# Edits to a nanobody against a bacterial thioesterase

The starting design is a 112-residue nanobody modelled against the β-strands of a bacterial thioesterase, which it meets with all three CDR loops and part of its framework. All structures and changes in binding described here are computed, and none has been measured.

Target sequence: MKAELRPGLTFSWQYTVPPKATVPRLYDDIPGCPEMPDVLATGYMVGIMECACLQMLREHLDWPREQSLGTLVSFSHLAPTPPGMTVTVKGQLVEVDGRRLRFELSAWDGEDKISEGVHERHLIDAGRFNEKVAAKAARQHKHA

Starting nanobody: EVQLVESGGGLVQAGGSLRLSCVASGIAISDVIMAWYRQPPGNERDWVATISRRRISYADSVKGRFTVSRDNAKNTLYLQMNSLEPEDTATYYCWDLFSDIWGQGTLVTVSS

In silico complex, binder last:
Amino acid sequence: MKAELRPGLTFSWQYTVPPKATVPRLYDDIPGCPEMPDVLATGYMVGIMECACLQMLREHLDWPREQSLGTLVSFSHLAPTPPGMTVTVKGQLVEVDGRRLRFELSAWDGEDKISEGVHERHLIDAGRFNEKVAAKAARQHKHA
Amino acid sequence: EVQLVESGGGLVQAGGSLRLSCVASGIAISDVIMAWYRQPPGNERDWVATISRRRISYADSVKGRFTVSRDNAKNTLYLQMNSLEPEDTATYYCWDLFSDIWGQGTLVTVSS
């Protein structure tokens, strides 16, 4: 850990919504989705909120050896955002309980508040996690 | 425009209580993430507590002694401080996460 993770830490991150982030573009192979409005998909917005936390964690963890995994997302999606607009995410680390982290987050697209909620992450060792994933993948081949 | 005005600070004996107020305008406090911070003399600003729509989080140093609440009708955030100690002496600020707007602060002095 390069810098201490203490409750009360705040962060801000901006991300300009690319055309690929809209429902019809993300899910162009799912029936009905190409016909949906061309605005920021809720799932992509959740990813943006998660990535804001990751930008702060890169400054505090021994990256990439120390990593984190998302374990809970609970976000509203309050307003539509067309591609080309810049989303600002602001957050605060509000709890550190061993390896579990909890964040409060809010997002604004320059016109409207688009999201608010809580996110939880668990700190991990990347090497050990990758070994567990590889073992899981190997078990699938036993049944072929 | 967001504005935050703290009040209620003063001199208090150790073991005493104070309630701080933060009157907000330009935002509805029920819909935002807000926090209390404090800055002891000659030190950096320390986080005290955060309130969101459905959750309240406290710094370990104040848990059980301090309580955050709000009055949506008055658009006012409160910090109830009980069992005050000399190390609680600080200027206390309310803060809105998203606008990054701070109040001007209210001084709390706890004498031994």
């Amino acid at each position: 850990m390069k810098a201490e993770l203490r409750p009360g830490l705040t962060f801000s991150w901006q991300y300009t919504v690319p055309p690929k982030a809209t429902v019809p573009r993300l899910y162009d192979d799912i029936p009905g989705c190409p016909e949906m409005p061309d605005v920021l998909a809720t799932g992509y917005m959740v990813g943006i909120m998660e990535c804001a936390c990751l930008q702060m964690l890169r400054e505090h963890l021994d990256w990439p050896r120390e990593q984190s995994l998302g374990t809970l997302v609970s976000f509203s999606h309050l307003a539509p955002t067309p591609p080309g607009m810049t989303v600002t995410v602001k957050g605060q680390l509000v709890e550190v309980d061993g390896r579990r982290l909890r964040f409060e987050l809010s997002a604004w697209d320059g016109e409207d508040k688009i999201s608010e909620g809580v996110h939880e992450r668990h700190l991990i060792d990347a090497g050990r996690f990758n070994e567990k994933v590889a073992a899981k993948a190997a078990r699938q081949h036993k049944h072929a | 425009e967001v504005q935050l005005v703290e009040s209620g600070g003063g001199l208090v004996q150790a073991g005493g209580s104070l309630r701080l107020s933060c009157v907000a305008s330009g935002i509805a406090i029920s819909d935002v993430i807000m926090a209390w911070y404090r800055q002891p003399p000659g030190n950096e600003r320390d986080w005290v507590a955060t309130i969101s729509r459905r959750r309240i989080s406290y710094a370990d140093s104040v848990k059980g002694r301090f309580t955050v609440s709000r009055d949506n009708a008055k658009n006012t955030l409160y910090l109830q401080m009980n069992s005050l100690e000399p190390e609680d002496t600080a200027t206390y600020y309310c803060w809105d996460l998203f606008s990054d707007i701070w109040g001007q602060g209210t001084l709390v002095t706890v004498s031994s």

Residues are numbered sequentially along each chain, not by an antibody scheme. From the binder's framework, Tyr37 hydrogen-bonds to target Gln92 and the Gly8 backbone, while Trp47 covers Pro7, Gly8 and Val94. In CDR1, Asp31 makes a backbone hydrogen bond with target Lys113. In CDR2, Thr50 hydrogen-bonds to target Gln92, and Ser52 and Arg55 engage Glu104. In CDR3, Trp95 rests on target Thr10, with Leu97 and Phe98 against Lys90.

Each candidate is made from, and compared with, the baseline, meaning the best design so far.

## V32H+L97M+F98H

V32H+L97M+F98H is predicted to be helpful and becomes the baseline. In CDR3, His98 gives up some of phenylalanine's broad packing but keeps the backbone bond to target Lys90 and adds a hydrogen bond to Trp108. Met97 extends leucine's contacts to target Gln92. In CDR1, Val32 only grazes target Lys113, and His32 has no stable partner. Elsewhere, binder Glu44 gains a salt bridge to target Arg6, while Ser52 loses its bond to Glu104. No single edit can be credited.

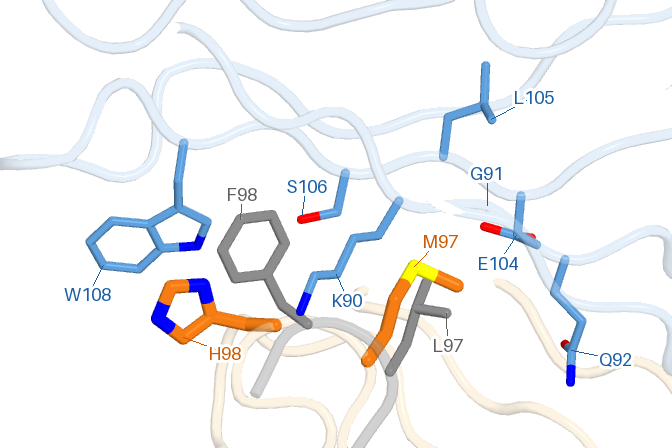
F98H and L97M beside target Lys90, Gln92 and Trp108, with old side chains in gray, new ones in orange and target residues in blue. Throughout, dashed lines are the polar contacts of just the one model drawn; some don't hold up in repeat predictions, and the text doesn't count them.

## R55Q+S57I+S99R

R55Q+S57I+S99R is predicted to be very harmful. In CDR2, Arg55 pairs with target Glu104 and lies against Val118, whereas neutral Gln55 only brushes the surface. Ile57 improves contact with target Val94, but Arg99 in CDR3 finds no lasting partner, and binder His98 loses both hydrogen bonds. Lost polar contacts may outweigh the added packing, although the edits cannot be separated.

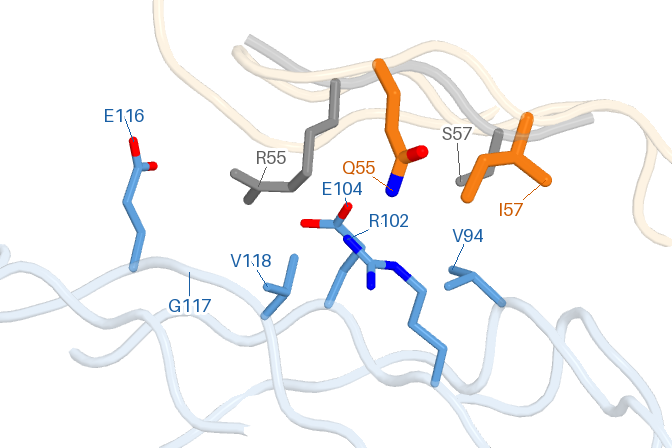
R55Q and S57I near target Val94, Arg102, Glu104 and Val118.

## R55K

On its own, R55K is predicted to be harmful. Lysine keeps a positive charge close to target Arg102 but loses the Glu104 salt bridge and the Val118 contact. The backbone bond from binder His98 to target Lys90 also goes. Charge alone thus seems insufficient here, and arginine's longer reach and flat guanidinium group probably matter.

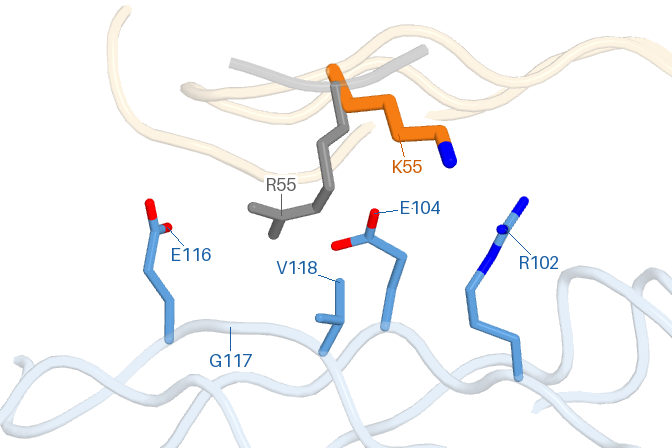
R55K with target Arg102, Glu104 and Val118.

## T50D

The prediction for T50D is strongly harmful. Thr50 in CDR2 both hydrogen-bonds to target Gln92 and sits against it. With aspartate, the nanobody cannot be placed reliably, so its new contacts are unknown. A likely cost is the partial burial of a negative charge where a small neutral side chain fits.

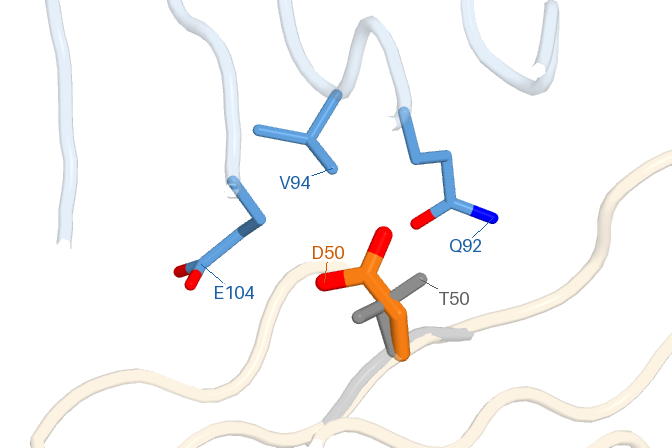
T50D laid onto the baseline pose, with target Gln92, Val94 and Glu104.

## A35V+T50E+R55H

Together, A35V+T50E+R55H is predicted to be very harmful. In the baseline, binder Ala35 and Thr50 face target Gln92, and Arg55 pairs with Glu104. The candidate has no dependable binding geometry. An acid at position 50 and the loss of Arg55 both echo unfavorable single edits, but their shares here are unknown.

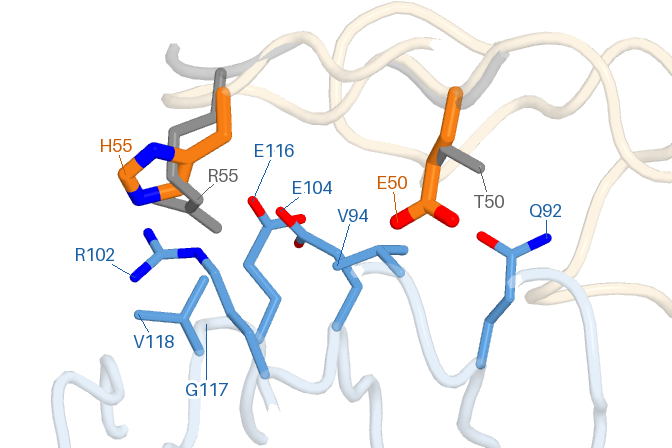
R55H and T50E overlaid on the baseline pose, near target Gln92, Arg102 and Glu104.

## A35D

A35D is predicted to be severely harmful. Ala35, at the end of CDR1, makes only faint contact with target Gln92, yet replacing it leaves the complex without a well-defined arrangement. The site may have too little room, or too little water, for a carboxylate.

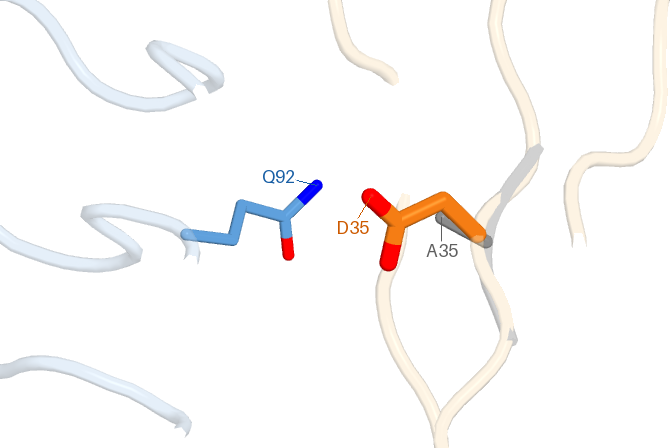
A35D placed on the baseline pose beside target Gln92.

## I33L+A35I

The CDR1 pair I33L+A35I is predicted to be harmful. Ile33 rests on target Glu104, which Leu33 only skims, and Ile35 gains no more contact with Gln92 than alanine has. Binder Tyr37 loses both hydrogen bonds, and Glu44 its salt bridge. The altered bulk may shift the framework away from its polar partners, despite some new packing elsewhere.

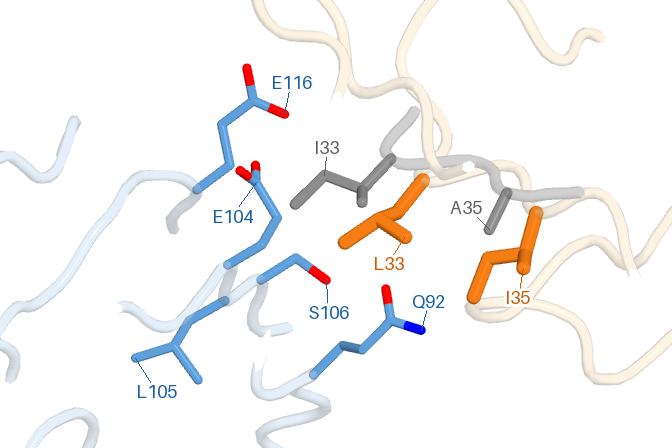
I33L and A35I with target Gln92, Glu104 and Ser106.

## S52D

S52D alone is predicted to be very harmful. Ser52 in CDR2 lies lightly against target Glu104 and Glu116, whereas aspartate presses a like charge against Glu104. Binder Arg55 loses its salt bridge to that residue, and His98 its backbone bond. Repulsion is the likely cause, and a new salt bridge from binder Arg53 to target Glu116 does not compensate.

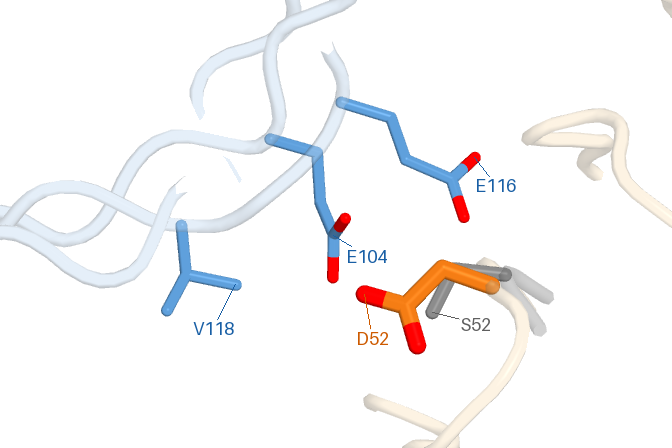
S52D next to target Glu104, Glu116 and Val118.

## I33L+R53L+R55S

A large harmful effect is predicted for I33L+R53L+R55S. Leu33 keeps the packing on target Glu104, and Leu53 meets Glu116 more fully than arginine does. Ser55 hydrogen-bonds to target Glu104 but supplies neither the salt bridge nor the Val118 contact. This fits a preference for Arg55, though the leucines may share the cost.

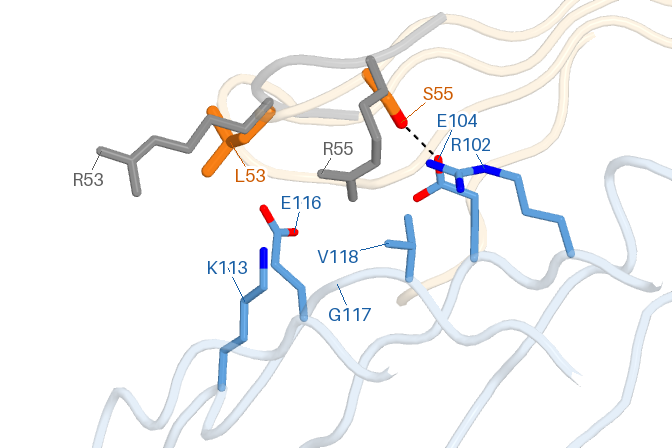
R55S and R53L near target Glu104, Glu116 and Val118.

## S52D+S57N+H98T

S52D+S57N+H98T is predicted to be strongly harmful. No trustworthy docking emerges. The edits remove the His98 ring that engages target Trp108 and replace two lightly contacting serines, near Glu104 and Val94. S52D could account for the loss by itself, so little can be concluded about the other two.

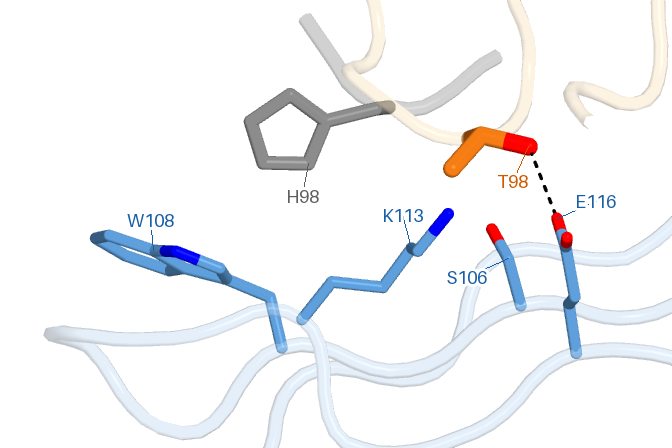
H98T with target Ser106, Trp108 and Lys113.

## S52N+H98L

S52N+H98L is predicted to be harmless but no improvement, so the baseline stays. Asn52 turns serine's light contact into a hydrogen bond with target Glu104, suggesting that aspartate's problem is charge more than size. Leu98 trades histidine's hydrogen bonds for packing across target Ser106, Ala107, Trp108 and Lys113. Binder Asp100 gains a salt bridge to target Lys90, while Arg55 leaves Val118. Gains and losses may cancel.

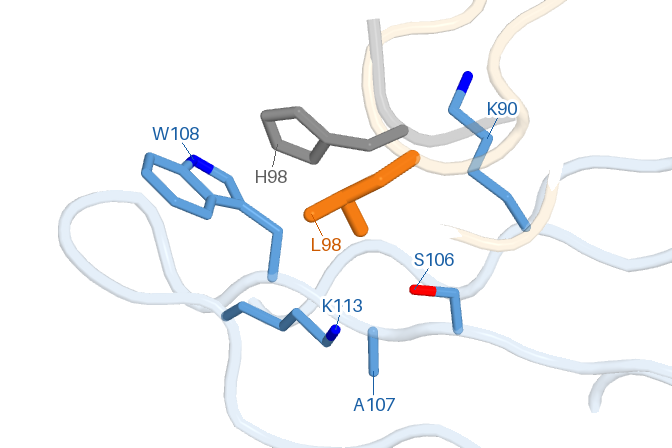
H98L among target Lys90, Ser106, Ala107, Trp108 and Lys113.

## H32Q

H32Q is predicted to be helpful and is carried into the baseline. His32 in CDR1 has no consistent contact, and glutamine just reaches target Trp108. So marginal a contact does not explain the gain.

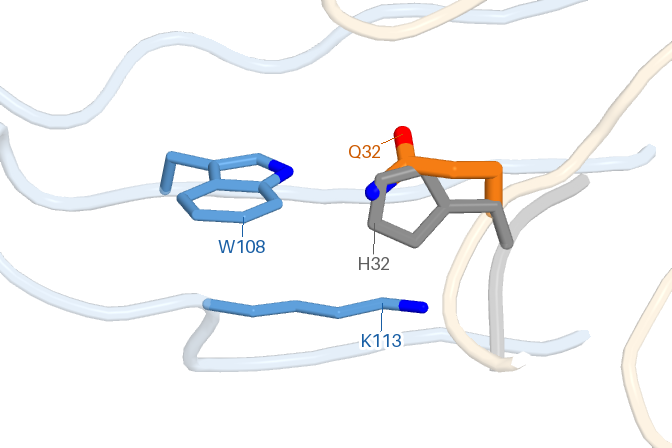
H32Q near target Trp108 and Lys113.

## S52R+W95H

Against the new baseline, S52R+W95H is predicted to be very harmful. The nanobody's placement becomes uncertain. Arginine might seem a match for target Glu104 and Glu116, but it may not fit in serine's space. Histidine also offers less surface than the Trp95 ring that covers target Thr10. Either edit could be responsible.

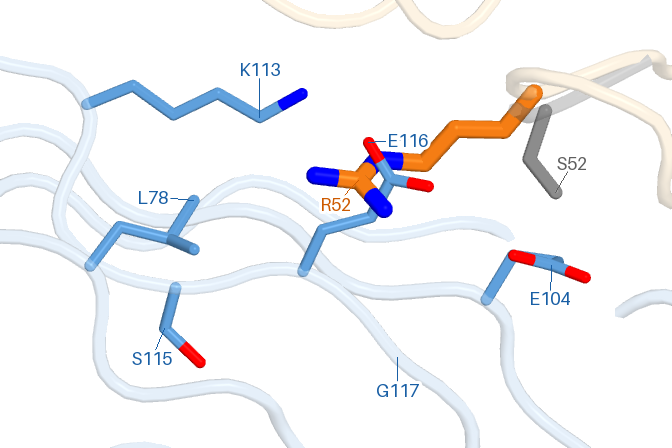
S52R superimposed on the baseline pose, with target Glu104, Lys113 and Glu116.

## S52A+R53P+S99K

S52A+R53P+S99K is predicted to be harmless, with essentially no change, and is not kept. Ala52 and Lys99, like the serines they replace, only graze target Glu104 and Lys90, respectively. Pro53 settles more closely on target Glu116 than arginine does, while binder Ile33 loses that contact. The three original side chains appear to contribute little in this baseline.

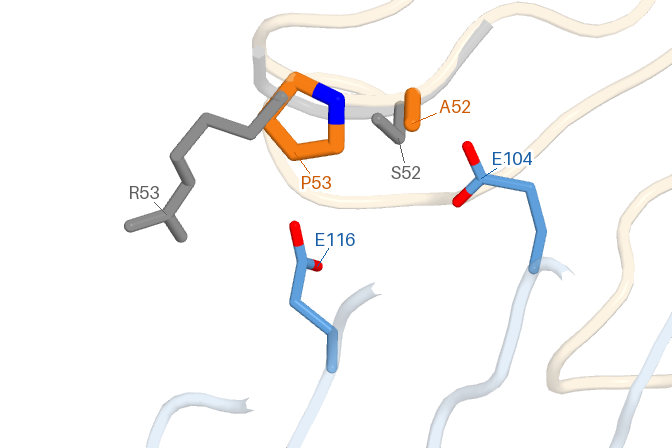
R53P and S52A beside target Glu104 and Glu116.

## D31P+R53Y

The pair D31P+R53Y is predicted to be harmful. Pro31 in CDR1 preserves the backbone bond to target Lys113, and Tyr53 in CDR2 meets Glu116 as faintly as arginine does. The contacts leave the loss unexplained.

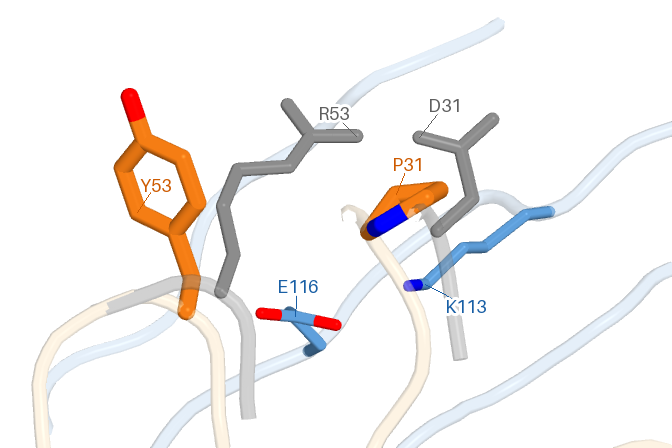
D31P and R53Y with target Lys113 and Glu116.

## S57Y+D100E

S57Y+D100E is predicted to be helpful and joins the baseline. Where Ser57 in CDR2 scarcely reaches target Val94, tyrosine spreads over Val94, Glu95, Arg102 and Glu104 and hydrogen-bonds to Glu104. In CDR3, Glu100, one methylene longer than aspartate, turns a glancing contact with target Lys90 into packing and a salt bridge. Binder Ser52 regains its bond to Glu104, and Thr50 replaces Trp47 against Val94. Added reach plausibly helps at both sites, but neither edit is tested alone.

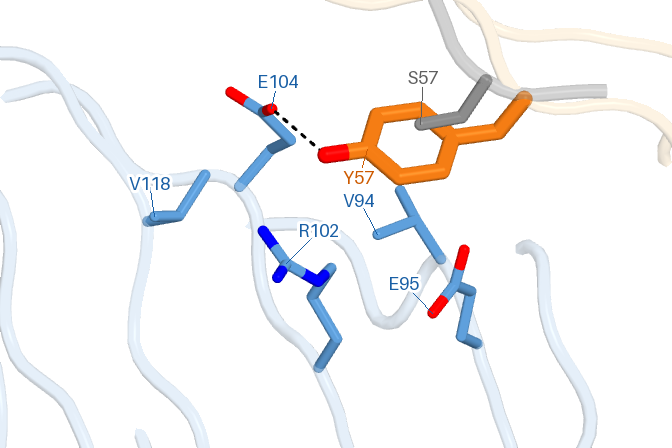
S57Y with target Val94, Glu95, Arg102 and Glu104.

## V32Q+S57Y+L97M+F98H+D100E

The best design overall carries V32Q+S57Y+L97M+F98H+D100E. It is predicted to bind far better than the start, and its interface is modelled with confidence.

Final nanobody: EVQLVESGGGLVQAGGSLRLSCVASGIAISDQIMAWYRQPPGNERDWVATISRRRIYYADSVKGRFTVSRDNAKNTLYLQMNSLEPEDTATYYCWDMHSEIWGQGTLVTVSS

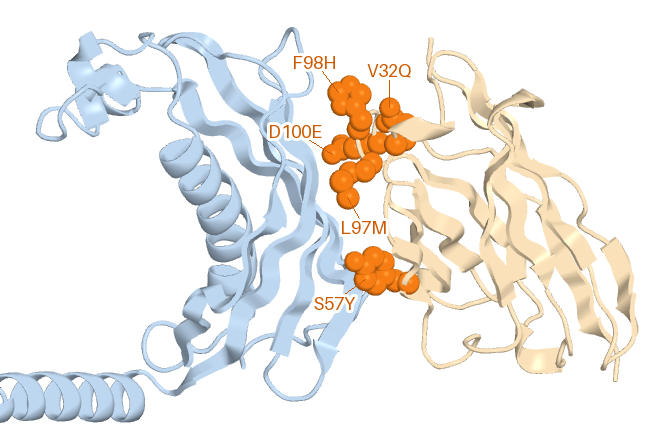
The whole final complex, with the target in pale blue, the binder in pale orange and side chains that differ from the start as orange spheres.

## What the predictions favor

Around target Gln92, the predictions favor a neutral, closely fitted binder surface. Tyr37 and Thr50 supply hydrogen bonds, Ala35 stays small, and Trp47 and Trp95 cover nearby target Pro7, Gly8 and Thr10.

Around target Glu104, they favor a compact, uncharged residue at binder position 52, tyrosine at 57 and arginine at 55. Every candidate that replaces Arg55 fares worse, although its salt bridge is not evident in the final model, so that bond may not be the whole reason.

Around target Lys90 and Trp108, the favored binder combination is flexible, nonpolar Met97, hydrogen-bonding His98 and acidic Glu100. Leucine at 98 is tolerated alongside Asn52. In CDR1, glutamine is preferred to histidine at 32.

The predictions argue most clearly against acids at binder positions 35, 50 and 52, where a single aspartate is very costly. Extra bulk at 35 and leucine at 33 also appear only in unfavorable candidates, although that evidence rests largely on combined edits.